# Shaping a nanobody against a ribonuclease regulator domain

The surface this nanobody covers combines strands, helices and loops, and mixes acidic and polar side chains with hydrophobic ones. It belongs to a Regulator of ribonuclease activity B domain-containing protein from an unclassified Asticcacaulis.

Target: MMKTIAVTAVLALACGLPAYAQDKAAPSASEALFADMKAHAPWDTSGDLLWTFYFVGPDKADLQAVASLLAAKGYTVVDIRLQDNADKAAPALLQLQVEKVEHLTPAKLDAREQELYTLAEGHGEVLYDGMDVGPAQ

Starting nanobody: QVQLVESGGGLVQPGGSLRLSCAASGFTFSSYSMYWVRQAPGKGPEWLSHMTPNPGSAKYTDSVKGRFTISRDNAKNTLYLQMNSLKPDDTAVYYCVAAVGRRRPKFYWGQGTQVTVSS

Structure prediction before any mutation:
Amino acid sequence: MMKTIAVTAVLALACGLPAYAQDKAAPSASEALFADMKAHAPWDTSGDLLWTFYFVGPDKADLQAVASLLAAKGYTVVDIRLQDNADKAAPALLQLQVEKVEHLTPAKLDAREQELYTLAEGHGEVLYDGMDVGPAQ
Amino acid sequence: QVQLVESGGGLVQPGGSLRLSCAASGFTFSSYSMYWVRQAPGKGPEWLSHMTPNPGSAKYTDSVKGRFTISRDNAKNTLYLQMNSLKPDDTAVYYCVAAVGRRRPKFYWGQGTQVTVSS
């Protein structure tokens, strides 16, 4: 007889306790990215993707140094170019674009971004300026 | 509000050409990646082409390489898809998609434009 189901539901206190603790916090920004990408991206998001990372700075030599270190770690260096800032209120900077095909999880993306932030801090006025994601092909 | 409006679809014979346009507003167009996607009747979406803010960064799925060309005009906030050598299998609704947000992009879709390739 299935009467224990009703008792268990009432006693949600005894089983399913993780449900009580589950959601007092919003998803992390990386978890939100993966959820939006799964819902709205026009490709299969479950495997390897093309991850693009941006760095900005006023000094090309500093960006070239960052690019060389990332190339040695298997990133493809796409370009260093003058950043387009049609908004005249912002000063123009140079932008480094790198990319890598890999499978990341939200936790791995967070760790990757921390590494990139730390790398930028080691190179003058270089700032890690964000990421993009697309299909692996 | 991000808005993407596709145009240029229509009926064309096999072997013909069309140019699709996507007018973008509500974000800094030149800063973000753009995509062309199509959905044929009874099928799921198929990614076709991708362009990052770098003008030389066009990528294509195998089924359209050599026939389709993505381009962008940042001064006009417009994305283009030149489609040549069209085949009946290219019949679909074509969508423009933008990945907007530097640190955590979100994906926005236009309403689509119908392309029909038949005799």
């Amino acid at each position: 007889m299935m009467k224990t189901i009703a008792v268990t539901a009432v006693l949600a206190l005894a089983c399913g306790l993780p449900a009580y603790a589950q959601d007092k916090a919003a998803p992390s920004a990386s978890e939100a990215l993966f959820a939006d990408m799964k819902a709205h991206a026009p490709w299969d998001t479950s495997g390897d993707l093309l991850w693009t990372f941006y760095f900005v700075g006023p000094d090309k030599a500093d960006l070239q140094a960052v690019a060389s270190l990332l190339a040695a770690k298997g990133y493809t260096v796409v370009d260093i170019r003058l950043q387009d800032n049609a908004d005249k209120a912002a000063p123009a900077l140079l932008q480094l674009q790198v990319e890598k095909v890999e499978h990341l999880t939200p936790a791995k993306l967070d760790a990757r971004e921390q590494e990139l932030y730390t790398l930028a801090e080691g190179h003058g006025e270089v700032l890690y300026d964000g990421m993009d994601v697309g299909p692996a092909q | 509000q991000v808005q993407l409006v596709e145009s240029g679809g229509g009926l064309v014979q096999p072997g013909g050409s069309l140019r699709l346009s996507c007018a973008a507003s509500g974000f800094t167009f030149s800063s973000y990646s753009m995509y062309w996607v199509r959905q044929a009747p009874g099928k799921g979406p198929e990614w076709l082409s991708h362009m990052t803010p770098n003008p030389g960064s066009a990528k294509y799925t195998d089924s359209v390489k050599g026939r389709f060309t993505i381009s962008r005009d940042n001064a006009k906030n417009t994305l283009y898809l030149q489609m040549n050598s069209l085949k009946p299998d290219d019949t679909a609704v074509y969508y423009c998609v933008a990945a907007v947000g530097r640190r955590r992009p979100k994906f926005y879709w236009g309403q689509g434009t119908q392309v029909t390739v038949s005799s």

All structures and binding changes here are computed predictions, not observations. Numbering runs sequentially along each chain, without an antibody scheme. Each candidate makes one replacement in the working design, the best so far, and is compared with it.

## P53N

Problem: Binder P53, in CDR2, only grazes target Y54. How would the binder fare with asparagine here?

Solution: Likely better, and P53N enters the working design. N53 rests against target Y54 and hydrogen-bonds to target R81 and Q95. Asparagine probably helps by offering polar groups that proline lacks.

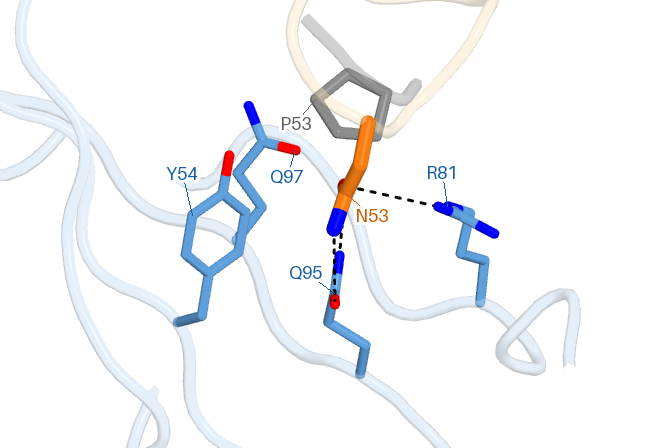
P53N beside target Y54, R81, Q95 and Q97, with the old side chain gray, the new one orange and target residues blue. Dashes in these pictures mark polar contacts in a single prediction; the discussion ignores those that don't recur across predictions.

## S31R

Problem: Binder S31, in CDR1, has no lasting target contact. Does arginine tighten or loosen binding?

Solution: Neither, the prediction suggests, so serine stays. Arginine finds no stable partner either, which probably leaves its charge with little to contribute.

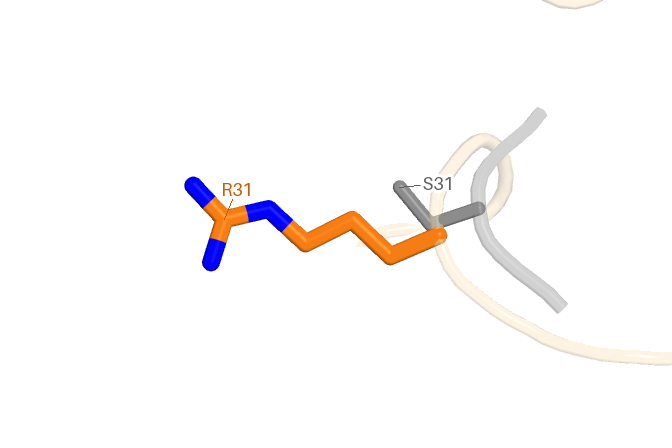
S31R, with no target residue near enough to draw.

## A99L

Problem: Binder A99, in CDR3, brushes target D132. Does leucine hurt binding?

Solution: No, it is predicted to help, and A99L is kept. Leucine lightly touches target L33, D132 and V133, while binder Y35 gains a hydrogen bond to D132. Although some contacts elsewhere disappear, leucine may fill this partly hydrophobic space better.

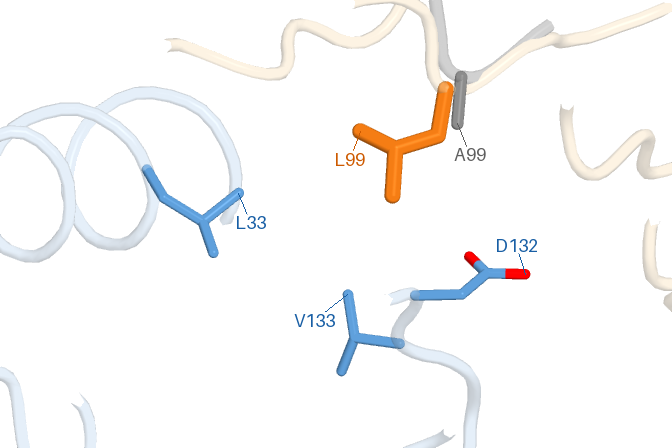
A99L with target L33, D132 and V133.

## T52A

Problem: Binder T52, in CDR2, lies against target Q97 and hydrogen-bonds to it. What does alanine do to the bound state?

Solution: The modelled complex is destabilised, so threonine stays. Alanine only skims target Y54, Q97 and D132. It probably loses the hydrogen bond without supplying enough surface to compensate.

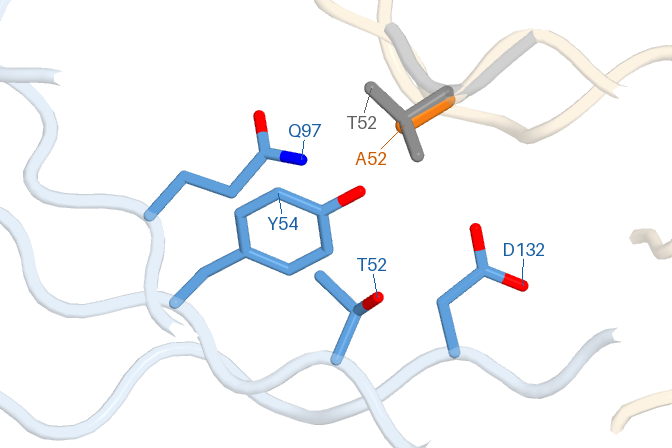
T52A with target T52, Y54, Q97 and D132.

## S33I

Problem: Binder S33, in CDR1, hydrogen-bonds to target D132. How would isoleucine compare?

Solution: Likely far worse, and it is dropped. Isoleucine makes only glancing contact with target Y54 and D132, the binder shifts, and binder Y35 loses its bond to D132. The branched side chain seems too bulky here.

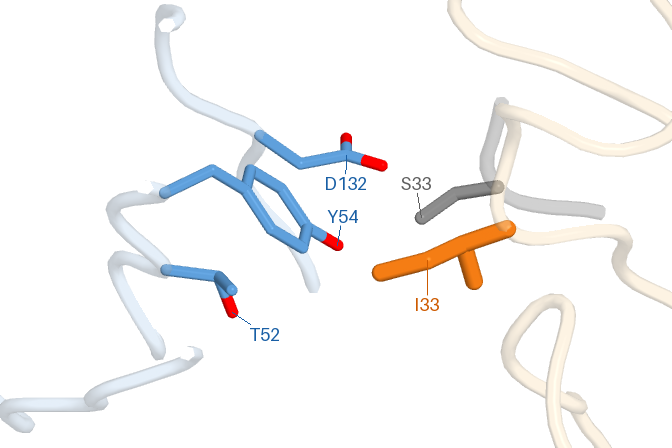
S33I with target T52, Y54 and D132.

## K106Y

Problem: Binder K106, in CDR3, rests against target D36. Is binding tighter or looser with tyrosine?

Solution: Looser, by the prediction, so lysine remains. Tyrosine touches both target D36 and H40, so the contacts alone do not explain the loss. A positive charge may simply suit the acidic neighbour better.

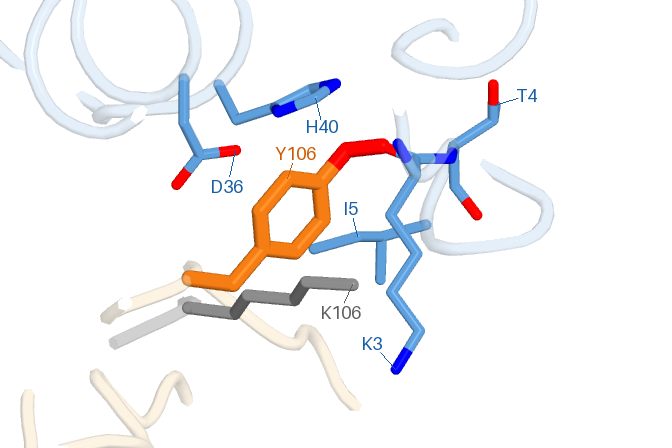
K106Y with target D36 and H40, along with K3, T4 and I5.

## L99N

Problem: Binder L99 sits lightly against target L33, D132 and V133. Would asparagine harm binding?

Solution: Yes, predicted binding suffers badly, and leucine is retained. N99 hydrogen-bonds to target D132, but binder Y35 loses its own bond there, and binder N53 lets go of target Q95. A polar group here may compete with Y35 while giving up hydrophobic contact.

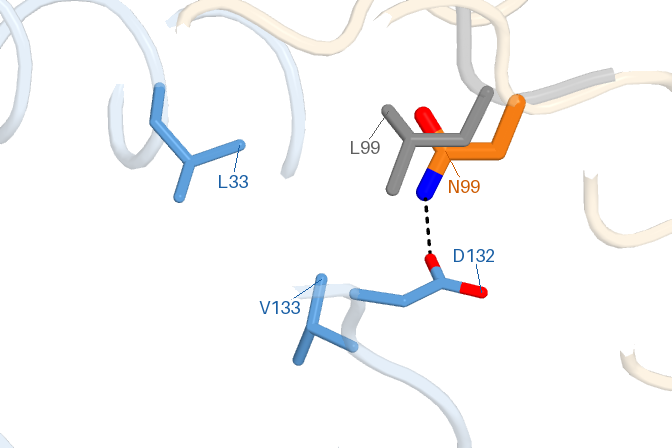
L99N with target L33, D132 and V133.

## S33G

Problem: Binder S33 donates a hydrogen bond to target D132. How does glycine affect the bound state?

Solution: It is greatly stabilised in the model, and S33G joins the working design. Glycine hardly meets D132, but binder N53 gains a backbone hydrogen bond with target Y54, and binder W47 reaches target Q137. Removing the side chain may let the surfaces settle together, consistent with the trouble isoleucine causes.

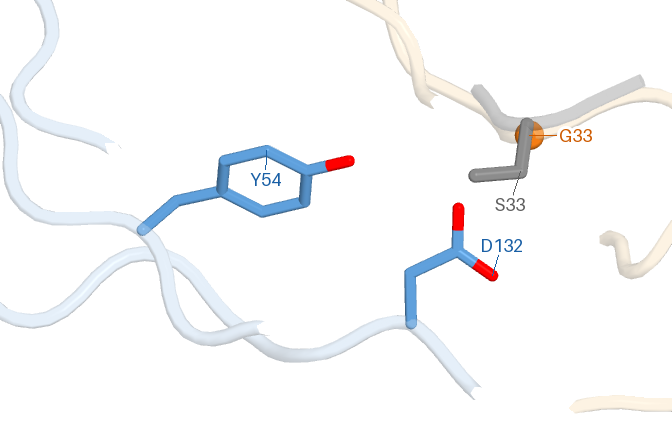
S33G with target Y54 and D132.

## S30R

Problem: Binder S30, in CDR1, just reaches target D84. How would the binder do with arginine?

Solution: Likely on par with the working design, which keeps serine. Arginine leans on target A86 and forms no salt bridge with D84, while binder W47 loses touch with target Q137. The position appears peripheral.

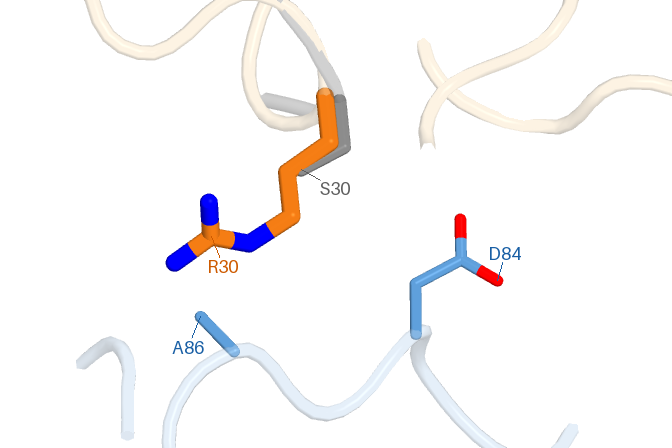
S30R with target D84 and A86.

## R102Y

Problem: Binder R102, in CDR3, forms a salt bridge with target D129 and a hydrogen bond to its backbone. Does tyrosine strengthen or weaken binding?

Solution: Predicted binding is much weaker, so arginine stays. Tyrosine merely brushes target K3 and D129, the binder moves, and binder N53 loses its backbone bond with target Y54. The charge pair probably anchors this loop.

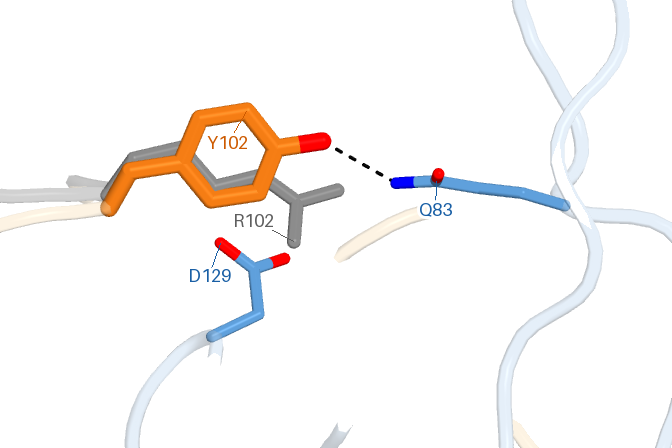
R102Y with target Q83 and D129, the old binder overlaid on the new pose.

## N54V

Problem: Binder N54, in CDR2, hydrogen-bonds to target D79 and Q97 and lies against target R81. Does valine cost any binding?

Solution: Yes, a great deal is expected to be lost, and asparagine remains. Valine keeps only the R81 contact, and binder T52 also parts from target Q97. Valine is similar in size but its side chain cannot hydrogen-bond, which likely unravels this polar network.

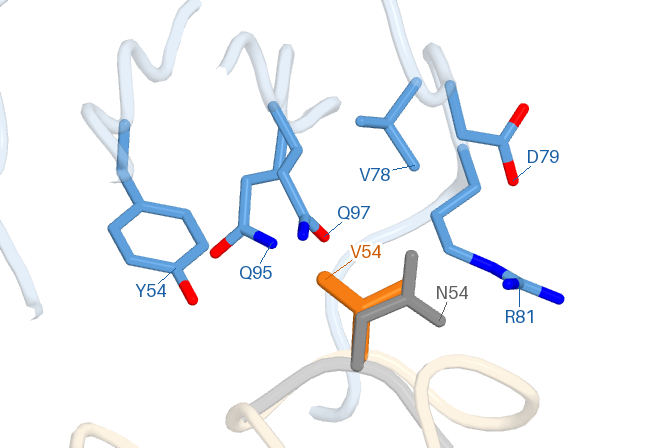
N54V with target Y54, D79, R81, Q95 and Q97.

## Y35D

Problem: Binder Y35, in CDR1, sits against target W43 and hydrogen-bonds to target D132 and the backbone of V133. What is the impact of aspartate on the complex?

Solution: The model strongly destabilises it, so tyrosine stays. Aspartate touches target P42 and hydrogen-bonds to W43, but the bonds to D132 and V133 vanish. Binder H50 also releases D132, and binder T52 releases target Q97. Aspartate is probably too short, and its charge poorly suited to the vicinity of D132.

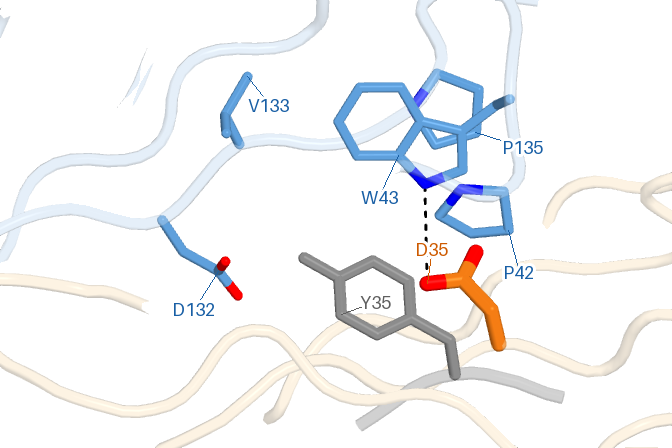
Y35D with target P42, W43, D132, V133 and P135.

## Y35R

Problem: Binder Y35 links target W43, D132 and V133. How would arginine fare in its place?

Solution: Likely far worse, and tyrosine is again retained. No reliable bound arrangement emerges, so the new contacts are unknown. With both charges faring poorly, the site seems to favor a neutral ring bearing a hydroxyl.

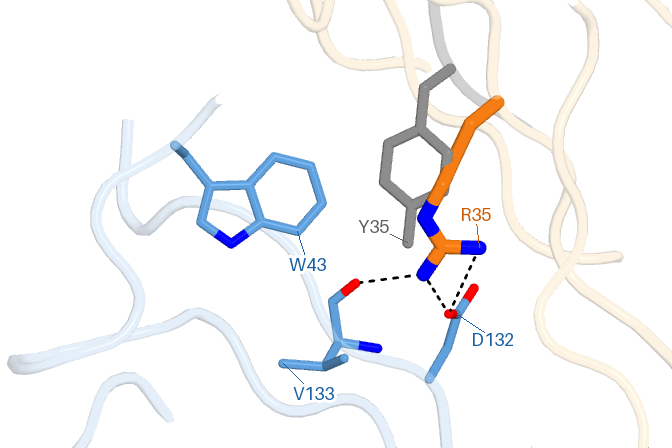
Y35R with target W43, D132 and V133.

## T52Y

Problem: Binder T52 touches and hydrogen-bonds to target Q97. With tyrosine, does binding tighten or loosen?

Solution: Seemingly neither in the prediction, so threonine stays. The ring lies against target T52, Q97 and D132. Binder N54 gains a hydrogen bond to target R81, while binder N53 loses its backbone bond with target Y54. Broader contact may offset threonine's lost hydrogen bond, as alanine cannot.

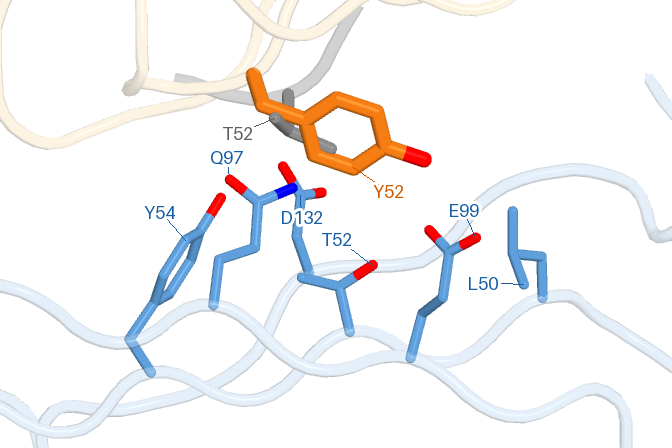
T52Y with target L50, T52, Y54, Q97, E99 and D132.

## G33L

Problem: Binder G33 scarcely contacts target D132. Is leucine detrimental to binding?

Solution: Yes, predicted binding falls sharply, and glycine is kept. Leucine presses against D132, the binder shifts, and binder Y35 and H50 both lose their bonds to that aspartate. Like isoleucine, it probably crowds a group that needs polar partners.

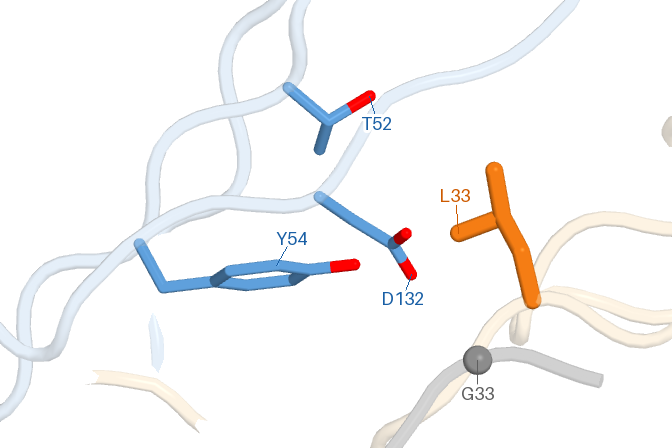
G33L with target T52, Y54 and D132.

## What this target wants

The best design carries S33G+P53N+A99L. It is predicted to bind far better than the starting nanobody, with a confidently modelled interface.

Final nanobody: QVQLVESGGGLVQPGGSLRLSCAASGFTFSSYGMYWVRQAPGKGPEWLSHMTNNPGSAKYTDSVKGRFTISRDNAKNTLYLQMNSLKPDDTAVYYCVALVGRRRPKFYWGQGTQVTVSS

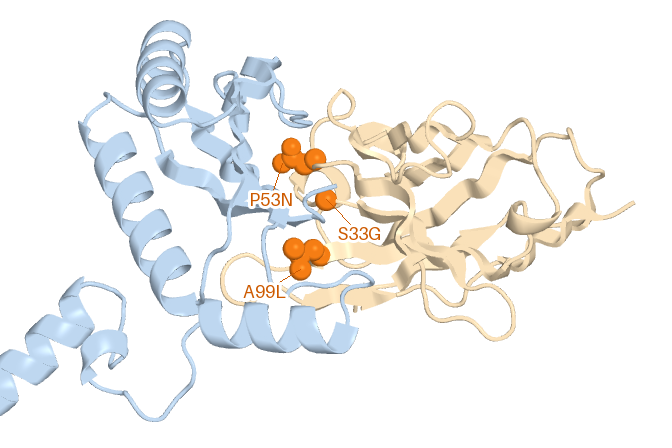
The final complex, with the target pale blue, the binder pale orange and side chains that differ from the start as orange spheres.

Around target D132, the predictions favor tyrosine at binder position 35, glycine at 33 and hydrophobic leucine at 99. This arrangement appears to leave binder Y35 and H50 free to hydrogen-bond to the aspartate.

Across target D79, R81, Q95 and Q97, they favor asparagines at binder 53 and 54, with threonine or tyrosine at 52. In CDR3, they favor positive side chains: arginine at 102 for target D129, and lysine at 106 beside target D36. Binder V37, W47, F107 and W109 cover the region around target P42 and W43, and binder K59 pairs with target E99, though no candidate tests these positions.

The replacements to avoid, by these predictions, are bulk at binder 33, either charge at 35, alanine at 52, valine at 54, asparagine at 99 and tyrosine at 102 or 106. Arginine at 30 or 31 brings no expected gain. A new contact appears worthwhile only when the surrounding hydrogen-bond network largely survives it.